# An antibody Fv against a yippee-like protein

The target is Protein yippee-like, from Mesangiospermae: MGKVFVVELDGRSYRCGFCKTHLALPDDLVSRSFHCRRGKAYLFNNVVNITVGDLEERMMISGIHTVADIFCCCCGQIVGWKYEAAYEKSQKYKEGKFVLERGRIVDEIDFSSEVYIDTRPSMSDSEDA

The starting binder is an antibody Fv: VH: QVQLQESGPGLVKPSETLSLTCTVSGFSISDDFWHWVRQAPGKGLEWLGVIDGDGYTEYNTPFTSRLTISVDTSKNQFSLKLSSVTAADTAVYYCARLNSVYNGHWGQGTLVTVSS VL: EIVLTQSPDFQSVTPKEKVTITCRASQSVYMLLHWYQQKPDQSPKLLIKHADELASGIPSRFSGSGSGTDFTLTINSLEAEDAATYYCQQDLSDPVTFGQGTKLEIK

Predicted complex (target, then binder):
Amino acid sequence: MGKVFVVELDGRSYRCGFCKTHLALPDDLVSRSFHCRRGKAYLFNNVVNITVGDLEERMMISGIHTVADIFCCCCGQIVGWKYEAAYEKSQKYKEGKFVLERGRIVDEIDFSSEVYIDTRPSMSDSEDA
Amino acid sequence: QVQLQESGPGLVKPSETLSLTCTVSGFSISDDFWHWVRQAPGKGLEWLGVIDGDGYTEYNTPFTSRLTISVDTSKNQFSLKLSSVTAADTAVYYCARLNSVYNGHWGQGTLVTVSS
Amino acid sequence: EIVLTQSPDFQSVTPKEKVTITCRASQSVYMLLHWYQQKPDQSPKLLIKHADELASGIPSRFSGSGSGTDFTLTINSLEAEDAATYYCQQDLSDPVTFGQGTKLEIK
């Protein structure tokens, strides 16, 4: 019998838009200026409570990257991707970092407002600004 | 090759709306992010905002109440409207593709003067 | 907002001299720092992208260095046509920001 081990984050956090599981802290936010096909995305140094999918090479606006989709460990919804490798020198700062798609998460500050949550099961194919 | 060209009135009265259009050629506007930047006479460059082919926008904070950027993919154009202008809005307005992966591309700029 | 501070604001220089312009970011922008040249009545022209990559068509006397918060633009053996205003720019996060500019004039 296996149970999902959920990390609780102290203070304000970014959460899974579907099940509200804690995903990331503001202190780990690197950039809010990433964009994906379905809207904005946020780059983080670290994200918790996820499972990591298979590595895939993707051609992004900023060049070829090796990435894996990341999924909320509690509900299984895709929430973004992890950069494993960036082939361009200028893009290597992303390696080991995580992207959360804004349309798939909620900011704890915005819990009182209704936010569109993208629930479509699809591979992330986004790019930064 | 990608080219950007600003068009619109060069003179706008105070309190009215400044309206500019950028025409993009040589690249599909749907496939990148498109920026507006301005430069007051003798001053530095000031970023106004960005739009993508799906109409997602981000505006620089001082302009959030007055600025609207829009896109028309059928014409391969994006546009700027700045409402309630004053003399402080007199500047050269540039449209730009700032994606450094593709090298930056700038329009030639258009001077907009706000005067009675 | 990431603030970029250039130094110096102005420099009057003799042809053939080496010129150095610095840009300091208020927080790390990694290598997402770009340099532009702007001559009077012209749009900005990209010189250096990603801190140290020479843009297409730019003379090799221009070079860039740095990462994180401290960046340098260097002009080896200044030419008369290099009289212009130079800006650094970051695009790590919105708002996109520019340095205040460095004006170079020829003595």

The site includes a target loop from Val30 to Ser33, a neighbouring stretch from His35 to Lys40, a loop bearing Ile61 and Ser62, and a helical patch with Lys89, Ser90 and Tyr93. Binder residues are marked HC for the heavy chain or LC for the light chain, and numbering is sequential along each chain.

All structures and binding effects here come from computer modelling, with nothing measured. Each round is compared with the current lead, which at first is the starting design.

## Around the target's helical patch

What is the predicted effect on binding of HC F33Y together with LC D52Y/S93G? Strongly negative. In the lead, HC Phe33 rests against target His35, LC Asp52 forms a salt bridge with target Lys89, and LC Ser93 grazes target Ser31 and Ser33. The variant cannot be placed reliably on the target, and this round alone cannot divide the blame among the three mutations.

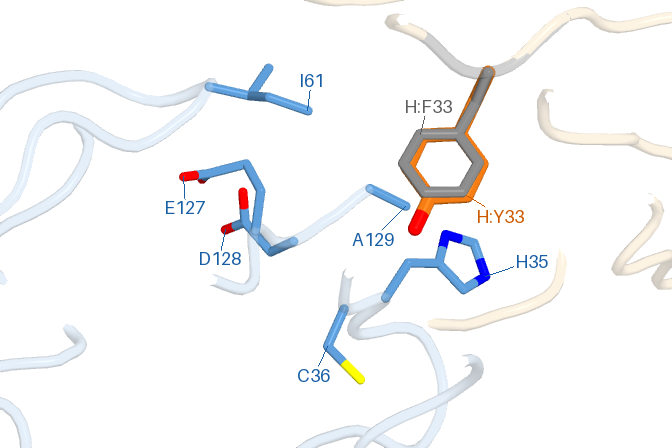
HC F33Y is laid onto the earlier pose near target His35, Cys36 and Ile61, with the old side chain gray, the new one orange and the target's residues blue. Throughout, dashed lines are the polar contacts of just the one model drawn; the description keeps to bonds found in a majority of the models.

Does LC H50Q reduce the predicted affinity? Yes, it does. LC His50, in CDR-L2, lies against target Ser90 and hydrogen-bonds to it. Glutamine can make hydrogen bonds too, so the shape and rigidity of the ring may matter, although the variant's pose is too uncertain to confirm this.

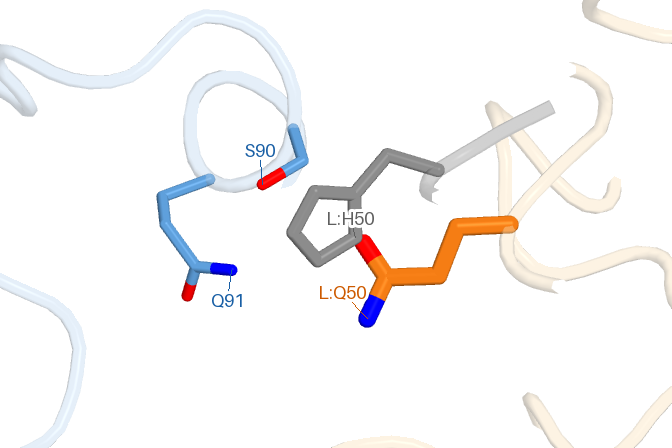
LC H50Q is shown with target Ser90 and Gln91.

What is the expected binding consequence of LC D91G? Essentially none. This CDR-L3 aspartate only brushes target Ala129, and glycine makes no lasting contact. There seems to be little to lose here, and the lead stays as it is.

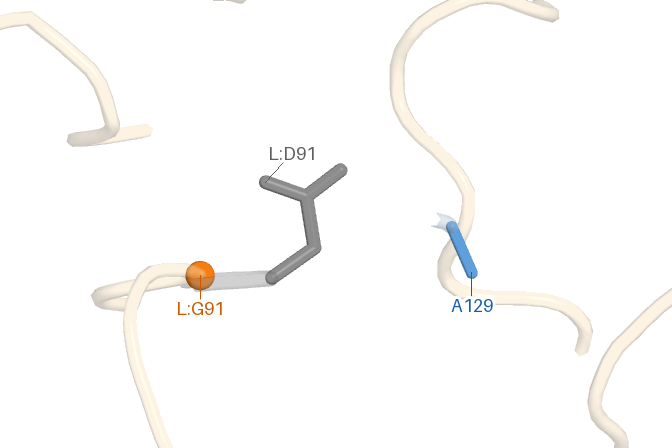
LC D91G is shown with target Ala129.

What effect does LC Y30L have on modelled binding? A very negative one. LC Tyr30, in CDR-L1, sits against target Val30 and Tyr93, and with leucine no dependable pose emerges. Leucine is hydrophobic but shorter and branched, so it probably cannot replace the broad, flat surface of the ring.

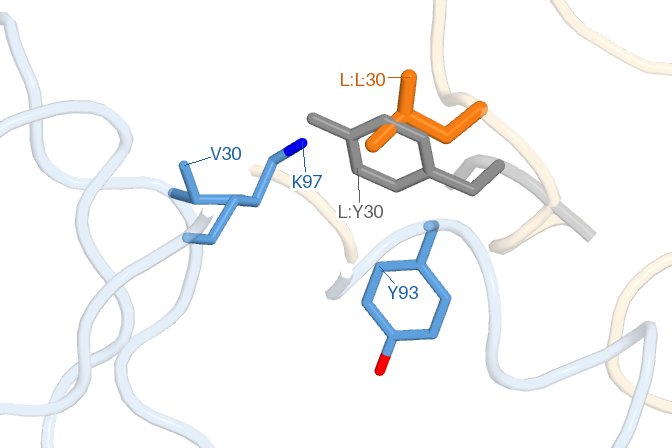
LC Y30L is shown with target Val30, Tyr93 and Lys97.

Does LC D52W lower the computed affinity? Yes, sharply. Tryptophan at this CDR-L2 position cannot make the aspartate's salt bridge to target Lys89, and the variant's placement is uncertain. Lost charge is a plausible cause, though this mutation also adds considerable bulk.

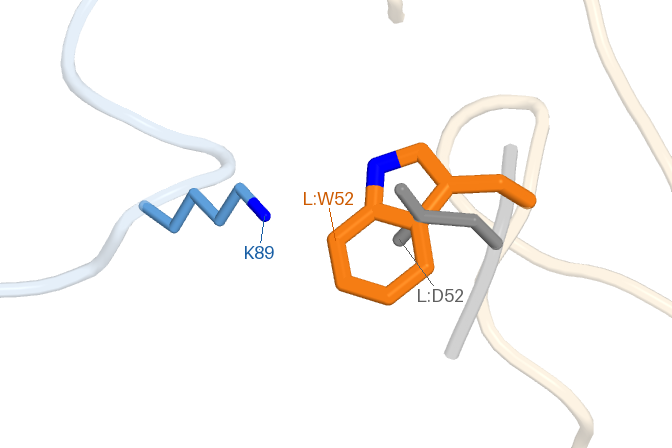
LC D52W is shown with target Lys89.

## The target's His35 and Tyr93 rings

How would you describe the predicted consequence of HC F33V? Improvement. Valine in CDR-H1 keeps the contact that phenylalanine makes with target His35. A compact hydrophobic side chain may fit more comfortably beside that ring, although no new contact accounts for the gain. This variant becomes the current lead.

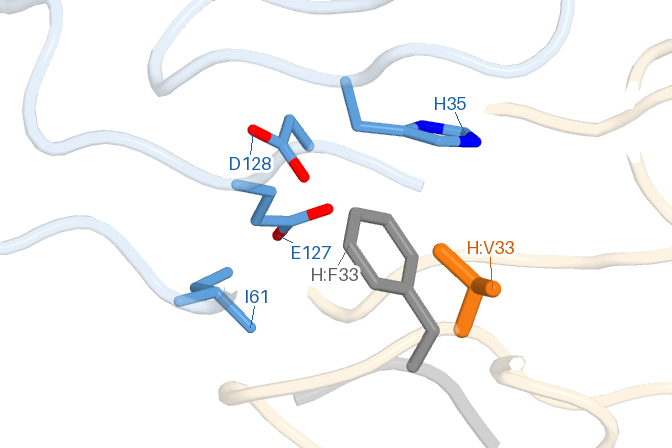
HC F33V is shown with target His35, Ile61, Glu127 and Asp128.

What is the modelled effect of LC L32I on binding? About neutral. At this CDR-L1 position, both leucine and isoleucine lean on target Tyr93. Moving the branch point preserves size and hydrophobicity, which may be why so little changes. The lead keeps its leucine.

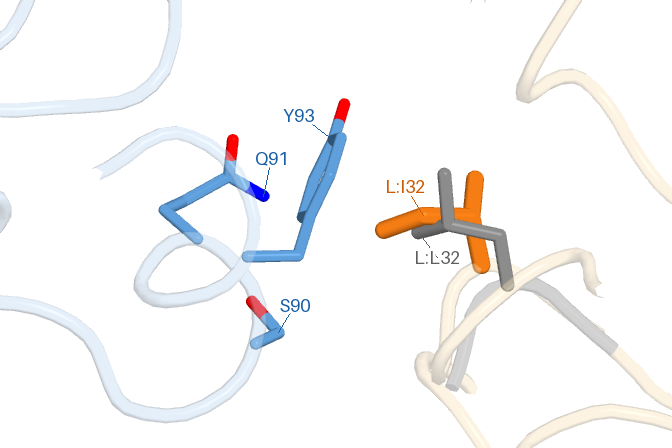
LC L32I is shown with target Ser90, Gln91 and Tyr93.

## The heavy-chain loops CDR-H1 and CDR-H3

Does HC V33F/N99D/G104F reduce the expected affinity? Yes, it reduces it. The restored HC Phe33 touches target Ser33 and Lys40 as well as His35. In CDR-H3, HC Asp99 loses the asparagine's glancing contacts with target Ile61 and Asp128, while position 104 has no stable contact before or after.

The binder also shifts, so that HC Val101 leaves target Ser62 and LC Asp94 loses its hydrogen bonds to target Ser33. One residue can thus gain neighbours while the interface as a whole suffers. Undoing the valine probably contributes, but each mutation's share is unknown.

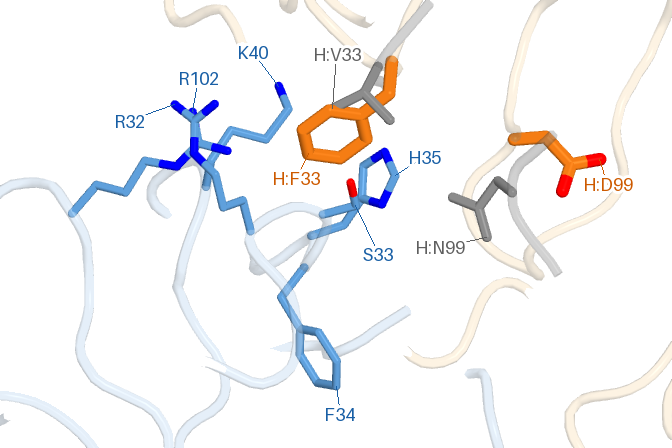
HC V33F and N99D are shown with the old binder laid onto the new pose, near target residues including Ser33, His35 and Lys40.

What consequence is predicted for HC S30D? None to speak of. Neither serine nor aspartate engages the target consistently from this part of CDR-H1, so the added charge appears to have no partner. The mutation is not carried forward.

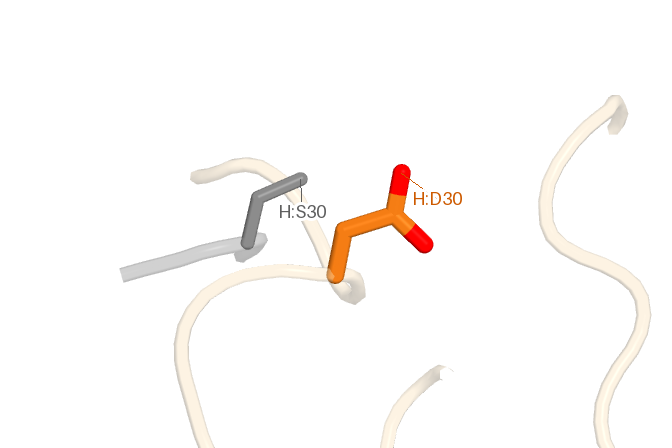
HC S30D is shown with no target residue close enough to draw.

What is the computed effect of HC N99D on its own? Negative. The neutral asparagine skims target Ile61 and Asp128, whereas aspartate brings a negative charge close to that of target Asp128. Contacts do appear elsewhere: HC Tyr56 meets target His35, and the backbones of LC Leu92 and Ser93 hydrogen-bond to target Ser33. The likely reading is that charge repulsion outweighs these additions.

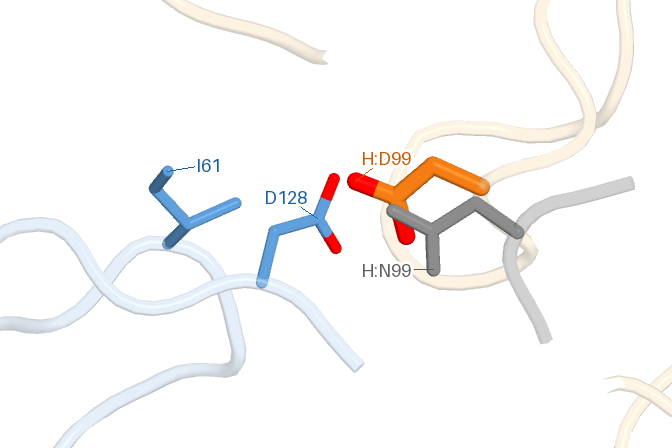
HC N99D is shown with target Ile61 and Asp128.

## The light-chain loops

Does LC D94A weaken predicted binding? Yes, it does. In the current lead, this CDR-L3 aspartate rests on target Ser33, hydrogen-bonds to it through both backbone and side chain, and forms a salt bridge with target Lys40. Alanine holds none of these contacts. Even the backbone bond goes, suggesting that the carboxylate helps hold the loop against the target.

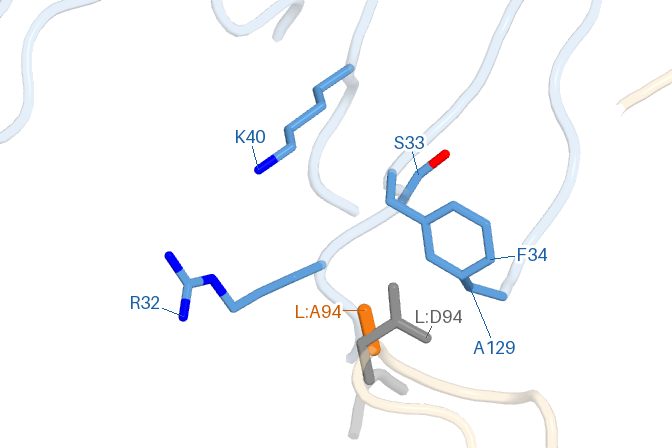
LC D94A is shown with target residues including Arg32, Ser33 and Lys40.

Which word describes the modelled binding consequence of LC L32N? Improvement. Asparagine lies against target Tyr93, as leucine does, so the contacts do not explain the difference. A small amide may suit the polar surroundings of that ring better than leucine or isoleucine. LC L32N joins HC F33V in the current lead.

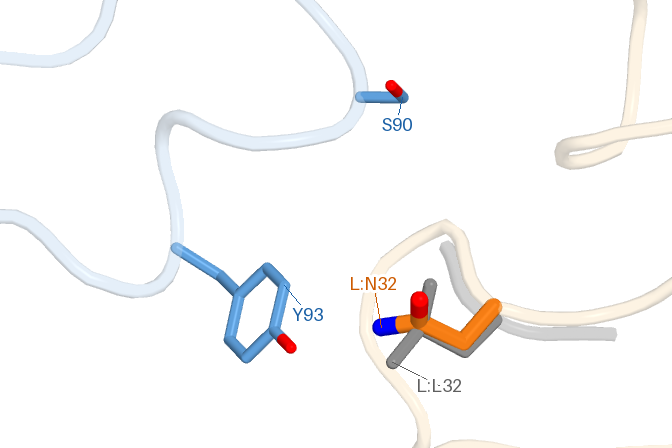
LC L32N is shown with target Ser90 and Tyr93.

What effect is LC D52F expected to have on binding? A strongly negative one. Phenylalanine lies against target Lys89 but cannot form the aspartate's salt bridge, and elsewhere LC Ser93 loses its packing against target Ser31. Touching the lysine appears to be a poor substitute for pairing with its charge.

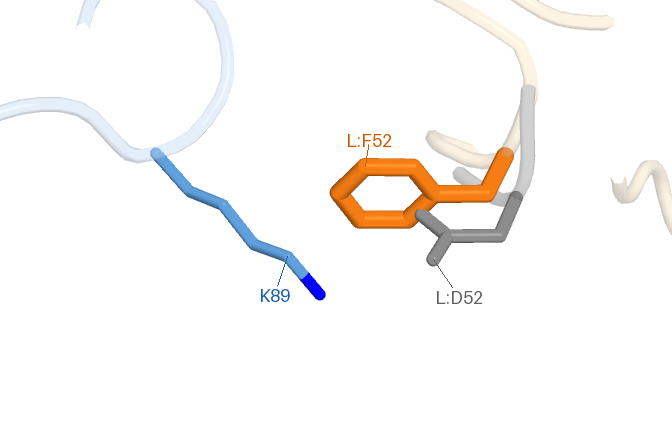
LC D52F is shown with target Lys89.

Does LC D52S reduce the predicted affinity? Yes, greatly. The salt bridge to target Lys89 disappears, and serine finds no lasting contact in its place. Since a small polar residue fares badly here, as the aromatic ones do, bulk alone cannot be the explanation. Their shared loss of the carboxylate is the more likely cause.

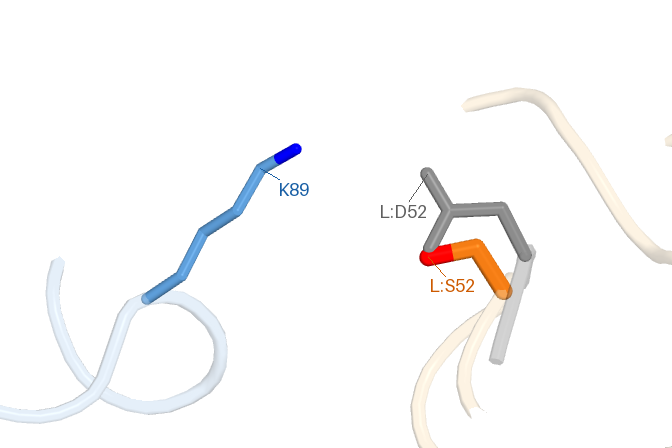
LC D52S is shown with target Lys89.

## The target's Ser31 to Lys40 stretch

How would you sum up the computed consequence of LC S93Y? A steep decline. In the current lead, this CDR-L3 serine nestles against target Ser31 and hydrogen-bonds to the backbone of target Arg32. Tyrosine may be too large for so close an approach, but without a trustworthy pose that remains an inference.

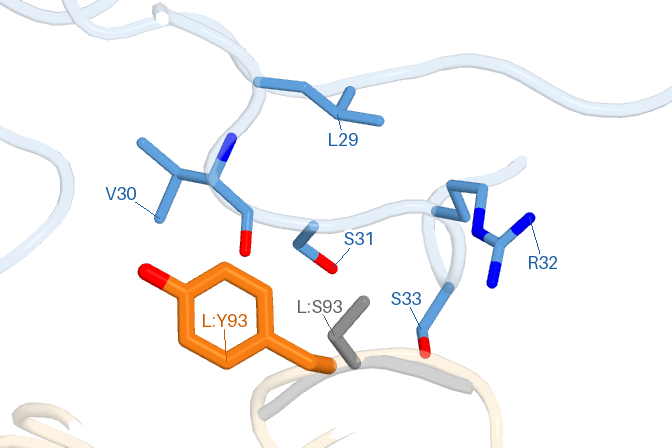
LC S93Y is laid onto the earlier pose beside target Leu29 through Ser33.

What is the predicted effect of HC Y56F/E58D together with LC S93D? Positive, and the variant becomes the current lead. In CDR-H2, HC Phe56 still lies against target Arg38 and Gly39, though it gives up the tyrosine's hydrogen bond to the backbone of that arginine. HC Asp58 forms a salt bridge with target Lys40, which the longer glutamate only grazes in the preceding lead.

LC Asp93 no longer leans on target Ser31, but it keeps the hydrogen bond to the backbone of target Arg32 and adds a salt bridge to its side chain. Nearby, LC Leu92 gains a backbone hydrogen bond to target Ser33, while LC Asp94 loses its hydrogen bonds to that serine. Better charge pairing plausibly explains the gain, but no single mutation can take the credit.

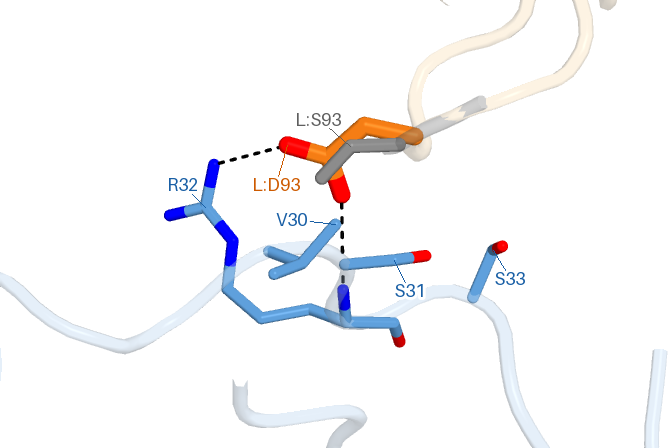
LC S93D is shown with target Val30, Ser31, Arg32 and Ser33.

## The whole interface

The best design overall carries HC F33V/Y56F/E58D and LC L32N/S93D. It is predicted to bind far better than the starting design, and its interface is modelled with moderate confidence.

Its sequence is: VH: QVQLQESGPGLVKPSETLSLTCTVSGFSISDDVWHWVRQAPGKGLEWLGVIDGDGFTDYNTPFTSRLTISVDTSKNQFSLKLSSVTAADTAVYYCARLNSVYNGHWGQGTLVTVSS VL: EIVLTQSPDFQSVTPKEKVTITCRASQSVYMNLHWYQQKPDQSPKLLIKHADELASGIPSRFSGSGSGTDFTLTINSLEAEDAATYYCQQDLDDPVTFGQGTKLEIK

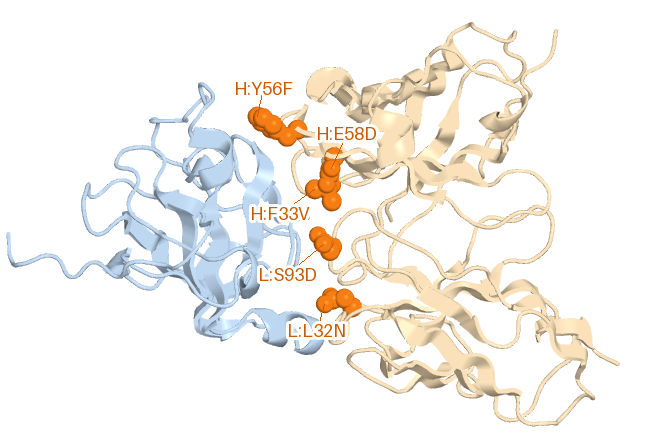
The whole final complex is shown with the target pale blue, the binder pale orange and the side chains that differ from the start as orange spheres.

So what does this target want from a binder? The predictions favor acidic side chains facing its basic ones. The evidence is clearest for LC Asp52 opposite target Lys89, followed by LC Asp94 opposite target Lys40. HC Asp58 and LC Asp93, facing target Lys40 and Arg32, fit the same pattern, though they are supported only as a group with HC Phe56.

At the helical patch, the predictions favor an aromatic LC Tyr30 and a small, polar LC Asn32 against target Tyr93, with LC His50 on target Ser90. They prefer compact HC Val33 beside target His35, which also hydrogen-bonds to the untested HC Asp52. They also prefer neutral HC Asn99, which in the best design hydrogen-bonds to the backbone of target Ile61.

The same predictions argue against removing the charge at LC 52 or 94, giving up the rings at LC 30 or 50, putting a large aromatic residue at LC 93, or placing an acid at HC 99, close to target Asp128.